# A minibinder on the acidic face of a MarR regulator

The binder covered a mostly helical patch on a MarR family transcriptional regulator from Micrococcaceae. Glutamates and a loop aspartate made this surface acidic, with leucine and phenylalanine side chains lying among them.

Target sequence: MGKIRMQRAYSAPDGGYRILVDRLWPRGIAKEDAELDEWAKDVAPSPELRTWFNHREHRFDEFREQYIAELEDGPATEEAERLLELIKDQDDVVLVYATKDEEHNNAVVLLEFLDENL

Starting binder, 68 residues: NEEVRKRAKRIARFMKRAVDNGNEKAFYRLKARLLRILREEGSDEMYREFKPIIDKLEKMLLEKIAKQ

Predicted structure:
């Protein structure tokens, strides 16, 4: 099965099957420069969850639990299942995200979730 | 209703993945959620449909864990 890793949208692309997993497009990046293979916006946390979290690091543990619930039984579930099947056919999957906080973000939780469900 | 059944089927698929990975914590979280959905939003027919599936998956989980 494939290997899943993360990369900030603002870092130089270094290959792989590149999937943007934010609901919003990264500011300042032209589509032709992003080298994305797809934009999985529907796998991102709901707007309500994103607004509640609002980059507040002290809320990350609760954010993780709520986002996992959305992935298992919520608005992100269909897209999450699609990604699980897609990843089986890829050797190198890169979850692309925009935030500067590389440790407390939706891509970290999604990577953990996908790894645990492959 | 068909939406509730689709939701239950999706949760059951994640329960199967939890079995395959020996993830007991995820399995019982998902089992509790599925049973609640069937009780609160489902029907007797749906419960009869999904209960055997849940029981089979739980047996498989326990066998998987016993081998680890």
């Amino acid at each position: 099965m494939g290997k899943i890793r993360m990369q900030r949208a603002y870092s130089a692309p270094d290959g792989g099957y590149r999937i943007l997993v934010d609901r919003l497009w990264p500011r300042g990046i032209a589509k032709e420069d992003a080298e994305l293979d797809e934009w999985a916006k529907d796998v991102a946390p709901s707007p309500e969850l994103r607004t509640w979290f609002n980059h507040r690091e002290h809320r990350f543990d609760e954010f993780r639990e709520q986002y996992i619930a959305e992935l298992e039984d919520g608005p992100a579930t269909e897209e999450a299942e699609r990604l699980l099947e897609l990843i089986k056919d890829q050797d190198d999957v890169v979850l692309v995200y925009a935030t500067k906080d590389e440790e407390h973000n939706n891509a970290v939780v999604l990577l953990e979730f996908l790894d645990e469900n492959l | 209703n068909e939406e509730v059944r689709k939701r239950a089927k999706r949760i059951a698929r994640f329960m199967k993945r939890a079995v395959d990975n020996g993830n007991e914590k995820a399995f019982y979280r998902l089992k509790a959620r599925l049973l609640r959905i069937l009780r609160e939003e489902g029907s007797d027919e749906m419960y009869r449909e999904f209960k055997p599936i849940i029981d089979k998956l739980e047996k498989m989980l326990l066998e998987k864990i016993a081998k680890q």

The binder's first helix ran from target Asp73, past Glu81 and Leu84, to the target's last residue, Leu118. Its second helix lay beside target Glu72 and Asp73. Each mutant was built on the running best and compared with it. Every structure and outcome here came from computational prediction, and none from a laboratory measurement.

## The first helix, from end to end

For this binder, replacing Arg17 with Gln and Arg29 with Tyr was predicted to hinder binding severely. Arg17, on the first helix, had formed a salt bridge with target Glu81 and rested against Leu84 and Asn117. Arg29, on the second, had paired with target Glu72. The mutant could not be placed reliably on the target. Losing positive charge opposite an acidic surface was a plausible cause, though the two replacements could not be judged separately.

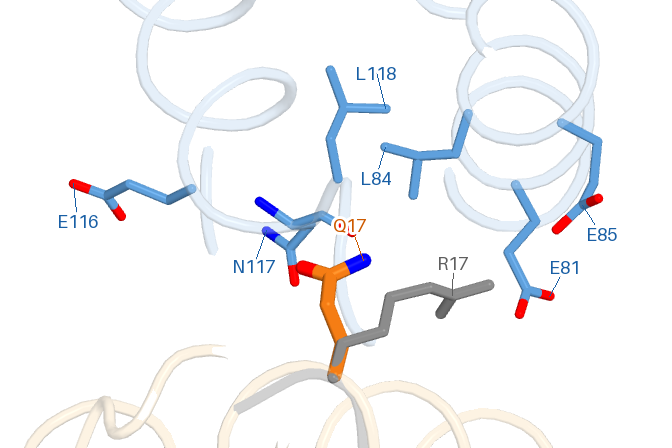
Arg17 to Gln, overlaid on the earlier pose near target Glu81, Leu84 and Asn117, with the old side chain gray, the new one orange and target residues blue. In every panel, a dashed line is a polar contact in that particular model; the text follows the consensus of the predictions, so the two can differ.

Once Arg17 to Met was introduced alone, the modelled interaction weakened sharply, and no dependable binding arrangement remained. Methionine offered a long, flexible chain that might have lain against target Leu84, but no charge for Glu81. This suggested that the position needed arginine's charged, hydrogen-bonding tip as well as its length.

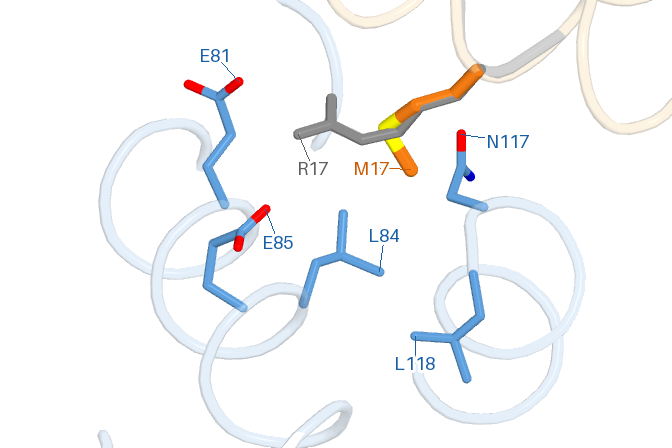
Arg17 to Met, overlaid on the earlier pose near target Glu81, Leu84 and Glu85.

The computed verdict on Ala18 to Arg with Asn21 to Pro was much worse binding. Binder Ala18 had made no consistent contact, whereas Asn21 had hydrogen-bonded to the backbone of target Glu116 and Leu118. The mutant's position on the target was uncertain. Proline could not donate those bonds and may have distorted the helix, although crowding by the new arginine was also possible.

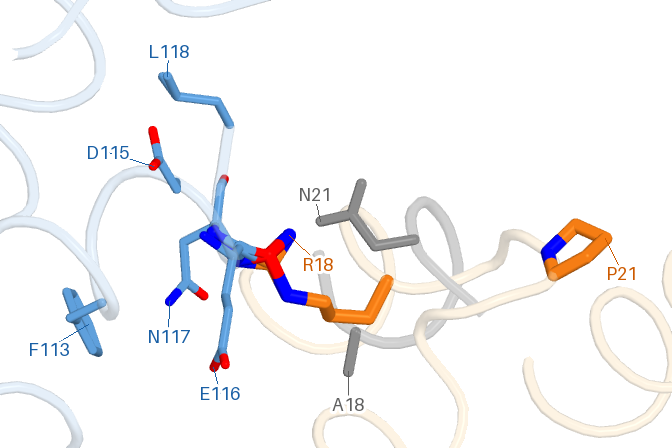
Ala18 to Arg and Asn21 to Pro, near target Phe113, Glu116 and Leu118.

Arg7 to Gln with Arg17 to Val was predicted to hinder binding greatly. Binder Arg7 had lain against target Asp73 in a salt bridge, and Arg17 had paired with target Glu81. Neither new side chain was charged, and no convincing complex emerged. Valine's poor fit to helices may have compounded the loss of charge.

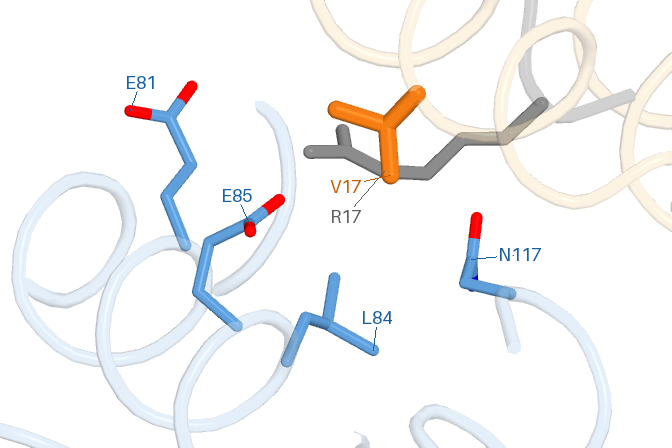
Arg17 to Val, near target Glu81, Leu84, Glu85 and Asn117.

Once Ile11 to Leu was introduced, the predicted interaction strengthened. Both side chains sat against target Asp73, so the contacts did not explain the gain. Leucine, which branches farther from the backbone, generally suits a helix better and may have steadied this one. This mutant became the running best.

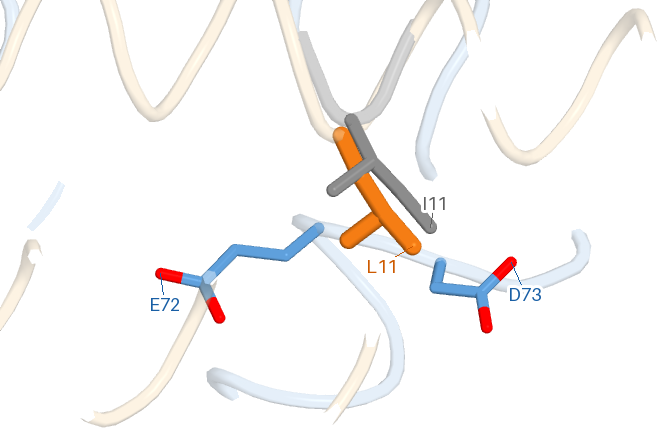
Ile11 to Leu, beside target Glu72 and Asp73.

## Where both helices faced Glu72 and Asp73

The verdict on Leu30 to Lys with Ile37 to Phe, both on the second helix, was worse predicted binding. Leu30 had leaned on target Glu72, while Lys30 formed salt bridges with Glu72 and Glu116 and a hydrogen bond to Asn117. Binder position 37 only grazed target Asp73 with either side chain.

Elsewhere, binder Phe14 lost target Leu84 and binder Arg33 lost its bridge to target Asp73, although binder Arg7 gained packing there. Binder Arg17 switched from target Glu81 to Glu85, close to the like charge of target Lys88. These shifts may have outweighed the new bonds, and neither replacement was kept.

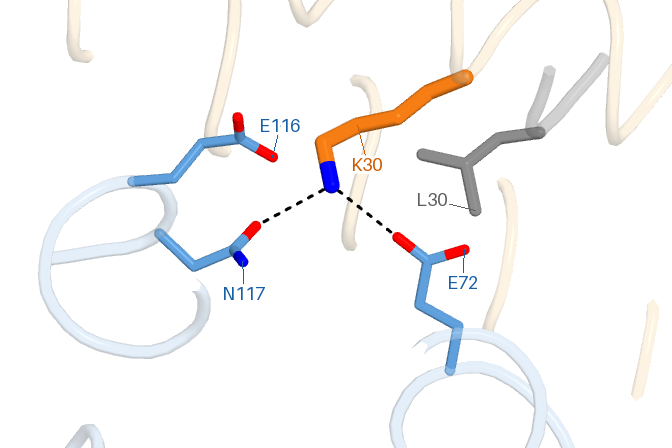
Leu30 to Lys, near target Glu72, Glu116 and Asn117.

For this binder, Asn21 to Lys with Leu30 to Arg was predicted to help binding. In the running best, Asn21 had bonded to the backbone of target Glu116. Lys21 instead lay along Glu116 and Leu118 and bonded to the latter's backbone. Binder Arg30 preserved leucine's packing against target Glu72, adding a salt bridge to it and a hydrogen bond to Asn117. Arginine thus seemed able to supply both packing and charge, but the gain belonged to the pair, and both replacements were carried forward.

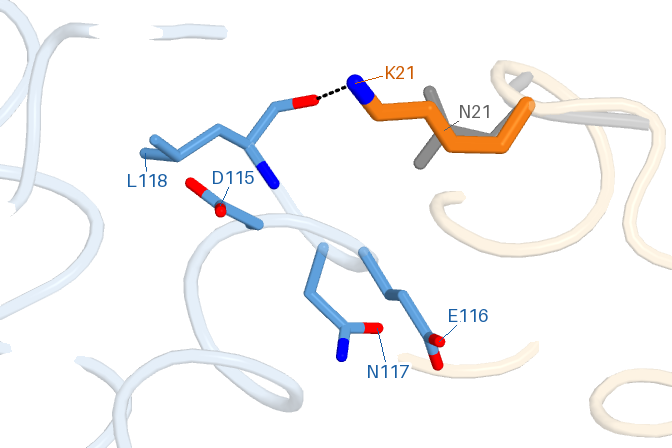
Asn21 to Lys, near target Glu116, Asn117 and Leu118.

With Leu11 to Phe introduced, the computed interaction weakened greatly. Phenylalanine still rested on target Asp73, as leucine had, so no lost contact accounted for the drop. The rigid ring may simply have been too bulky beside this target loop. Leu11 stayed.

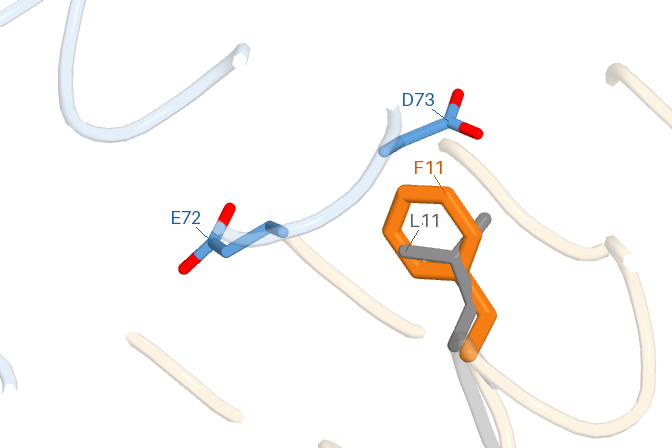
Leu11 to Phe, beside target Glu72 and Asp73.

For Arg17 to Tyr with Arg33 to Lys, the modelled verdict was far worse binding. Tyr17 kept the packing against target Leu84 and Asn117, but offered Glu81 a hydrogen bond in place of a salt bridge. Lys33, on the second helix, retained the bridge to target Asp73 and also packed against it. Binder Phe14 lost contact with target Glu72. The missing charge at position 17 seemed the likelier cause, given the methionine mutant, though this pair did not isolate it.

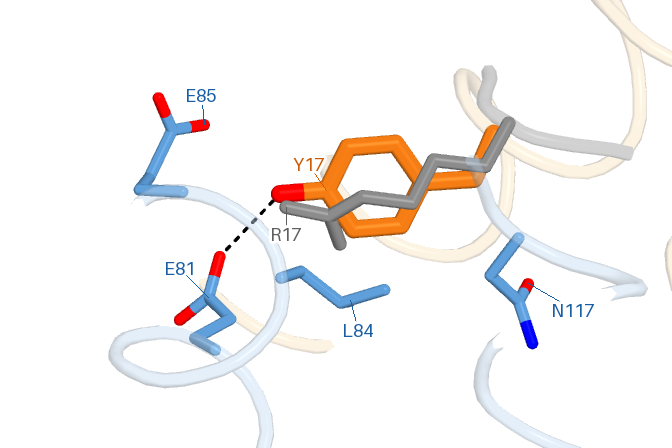
Arg17 to Tyr, near target Glu81, Leu84 and Asn117.

## The central patch around Glu81 and Leu84

Arg10 to Ser, together with the reversion Lys21 to Asn, helped predicted binding. Arg10, on the first helix, had touched target Thr77 and paired with Glu78, whereas the small serine sat against Asp73. Binder Asn21 bonded to the backbone of target Glu116 and Leu118. Meanwhile binder Arg7 gained packing and a backbone hydrogen bond at target Asp73, and binder Arg17 traded target Glu81 for Glu85.

A smaller residue at position 10 may have let the helix settle more favorably, even at the cost of a salt bridge, but neither replacement was tested alone. This mutant became the running best, carrying Ser10, Leu11 and Arg30.

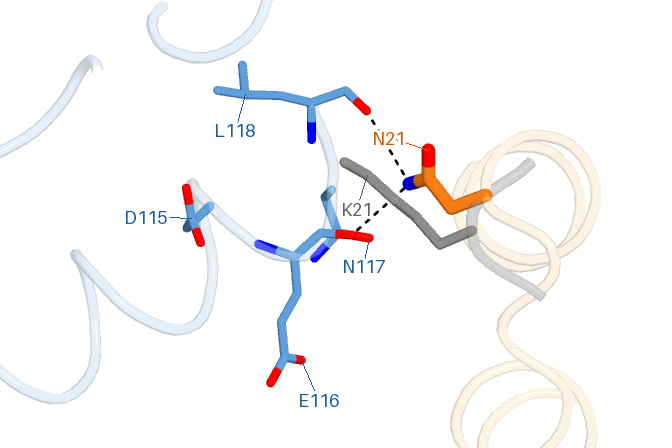
Lys21 to Asn, near target Glu116, Asn117 and Leu118.

Once Arg13 to Lys was introduced on the first helix, the modelled interaction weakened. Arginine had both packed against target Glu81 and formed a salt bridge with it, while lysine scarcely reached it. A new bond from binder Ser10 to the backbone of target Glu72 did not make up the difference. With the charge unchanged, arginine's longer reach and broader tip probably mattered.

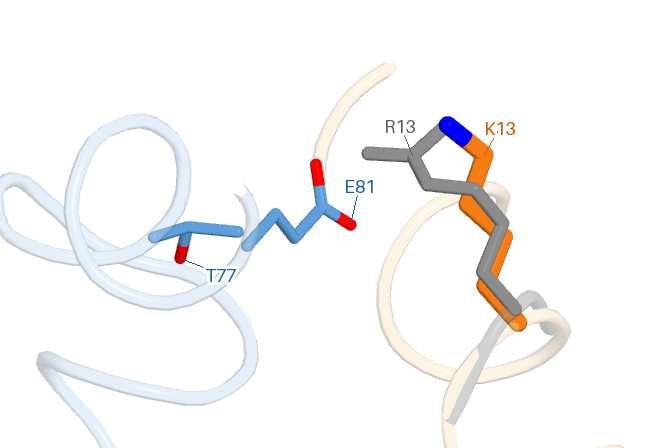
Arg13 to Lys, near target Thr77 and Glu81.

The predicted verdict on Phe14 to Leu with Arg17 to Leu was a large loss of binding. From the middle of the first helix, Phe14 had nestled among target Glu72, Glu81, Leu84, Phe113 and Asn117, of which Leu14 reached only Glu72. Binder Arg17 had engaged target Leu84, Glu85 and the backbone of Asn117, but Leu17 merely brushed Leu84 and Asn117.

Binder Arg7 and Ser10 also lost contacts with target Asp73, although binder Lys6 gained a bridge to target Glu78. The shorter side chains apparently left the center of the interface underfilled, with each one's share unresolved.

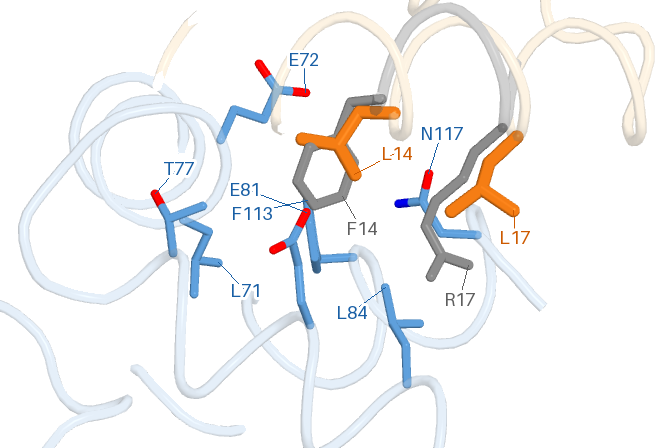
Phe14 to Leu and Arg17 to Leu, among target Glu72, Glu81, Leu84, Phe113 and Asn117.

## The Asp73 loop and its surroundings

For this binder, Ile37 to Tyr was expected to hinder binding. Isoleucine had only skimmed target Asp73, and tyrosine found no lasting contact. Binder Arg7 lost its packing on Asp73, while binder Lys6, Ser10 and Arg33 gained contacts with target Glu78, Glu72 and Ala69, respectively. These changes gave no clear explanation, though a large ring may have disturbed the binder's own helix packing.

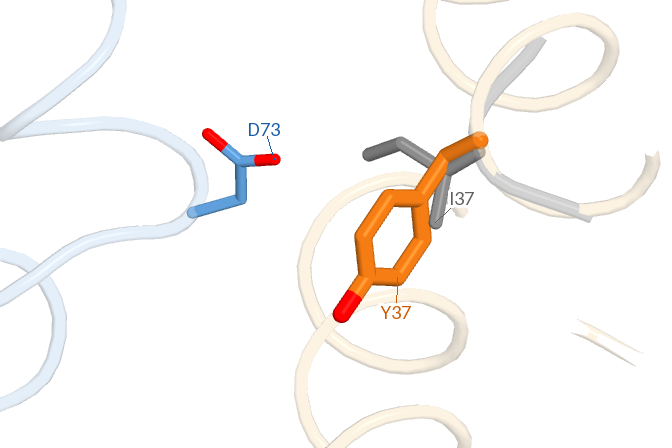
Ile37 to Tyr, near target Asp73.

When Arg7 to Glu and Leu11 to Phe were introduced together, the predicted interaction weakened drastically. Both original residues had rested on target Asp73, with Arg7 also supplying a salt bridge and a backbone hydrogen bond. The mutant had no trustworthy docked position. Glutamate probably repelled the aspartate, but Phe11 had already been very damaging alone, so the cost of the charge reversal remained unknown.

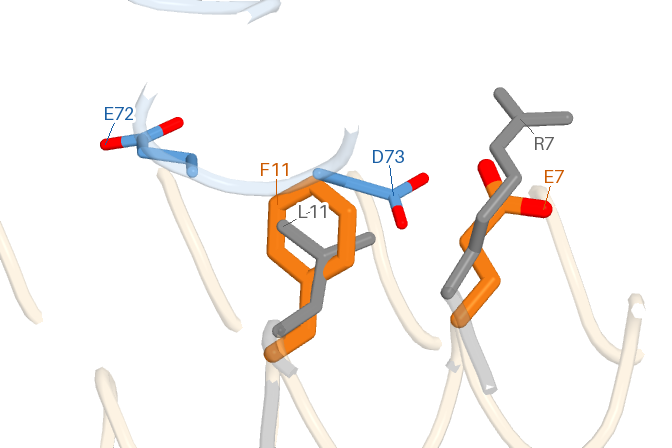
Arg7 to Glu and Leu11 to Phe, beside target Glu72 and Asp73.

The computed verdict on Ser10 to Gly with Lys59 to Glu was worse binding. Glycine lost serine's contact with target Asp73, and binder Arg7 lost its bond to that residue's backbone. Position 59, on the binder's third helix, had no regular target contact before or after. Glycine may have loosened the first helix, or the added negative charge may have reduced attraction to the acidic surface.

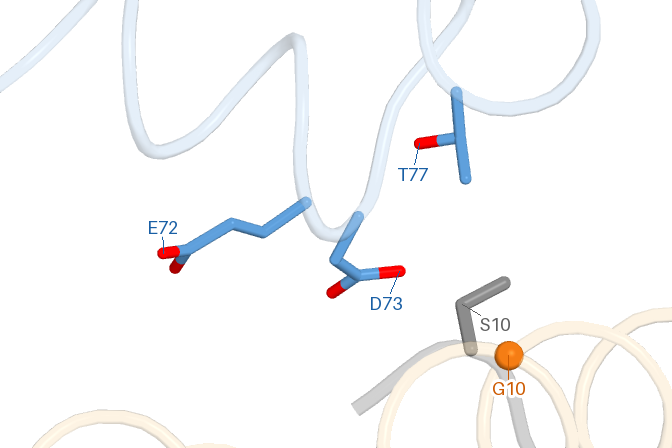
Ser10 to Gly, near target Glu72, Asp73 and Thr77.

Arg33 to Ile was predicted to be roughly neutral for binding. Arginine's packing and salt bridge at target Asp73 gave way to glancing contact with Glu72 and Asp73, and binder Arg7 and Ser10 also lost contacts at that loop. In exchange, binder Lys6 paired with target Glu78, and binder Ser10 and Arg17 bonded to target Glu81. Those gains may have offset the losses. The running best kept Arg33.

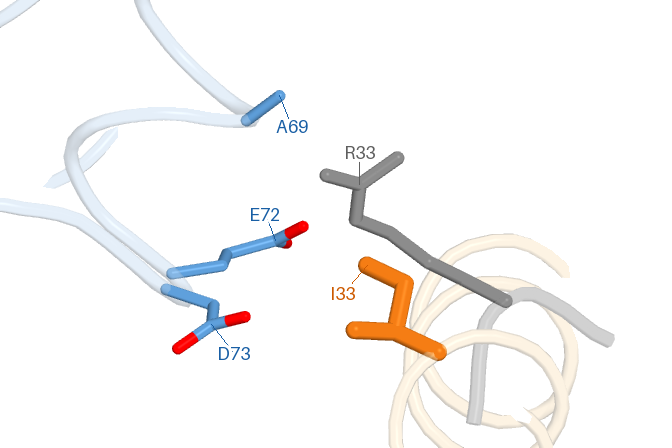
Arg33 to Ile, near target Ala69, Glu72 and Asp73.

## Phe113 and the target's C-terminus

Once Phe14 to Val and Asn21 to Tyr were introduced, the modelled interaction weakened severely, leaving the binder without a well-defined placement. Valine was probably too short to span the patch around target Leu84 and Phe113. Tyrosine lacked the compact amide that had bonded to the backbone of target Glu116 and Leu118. Either replacement, or both, could have been responsible.

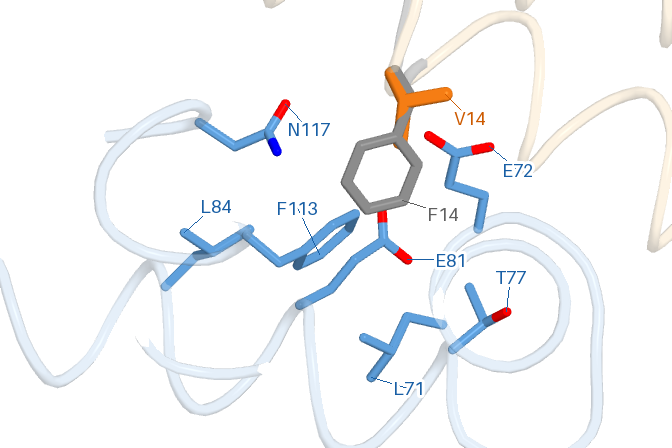
Phe14 to Val, overlaid on the earlier pose among target Glu72, Leu84, Phe113 and Asn117.

## The whole interface

The best design overall carried Arg10 to Ser, Ile11 to Leu and Leu30 to Arg. It was predicted to bind far better than the starting design, and its interface was modelled with confidence.

Final binder: NEEVRKRAKSLARFMKRAVDNGNEKAFYRRKARLLRILREEGSDEMYREFKPIIDKLEKMLLEKIAKQ

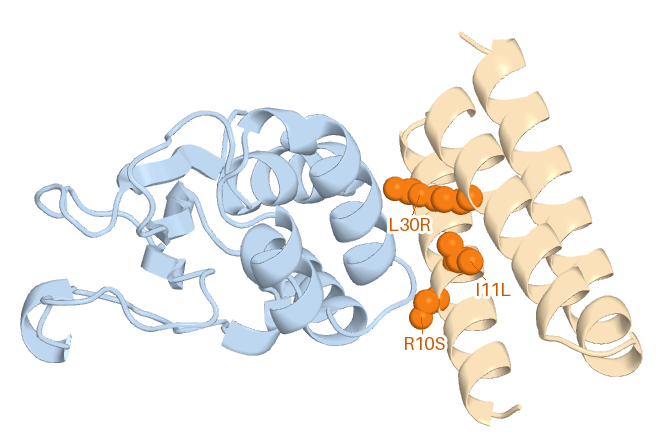
The final complex, with the target pale blue, the binder pale orange and side chains that differ from the start shown as orange spheres.

The predictions favored an aromatic center surrounded by arginines. Binder Phe14 filled the patch around target Leu84 and Phe113, although smaller residues there were tried only alongside other replacements. Single replacements supported arginine at binder positions 13 and 17, facing target Glu81 and Glu85. Binder Arg7 and Arg33 paired with target Asp73, and binder Arg29 and Arg30 with target Glu72. Of these, Arg33 appeared replaceable.

Around them, the favored binder had leucine at position 11, a small serine at 10, and asparagine at 21 to bond with the target's terminal backbone. The predictions argued most directly against removing the charge at binder position 17, shortening Arg13 to lysine, and placing aromatic rings at 11 or 37. Paired replacements also cautioned against shrinking Phe14, setting an acid opposite target Asp73, and putting proline or glycine in the binder's first helix.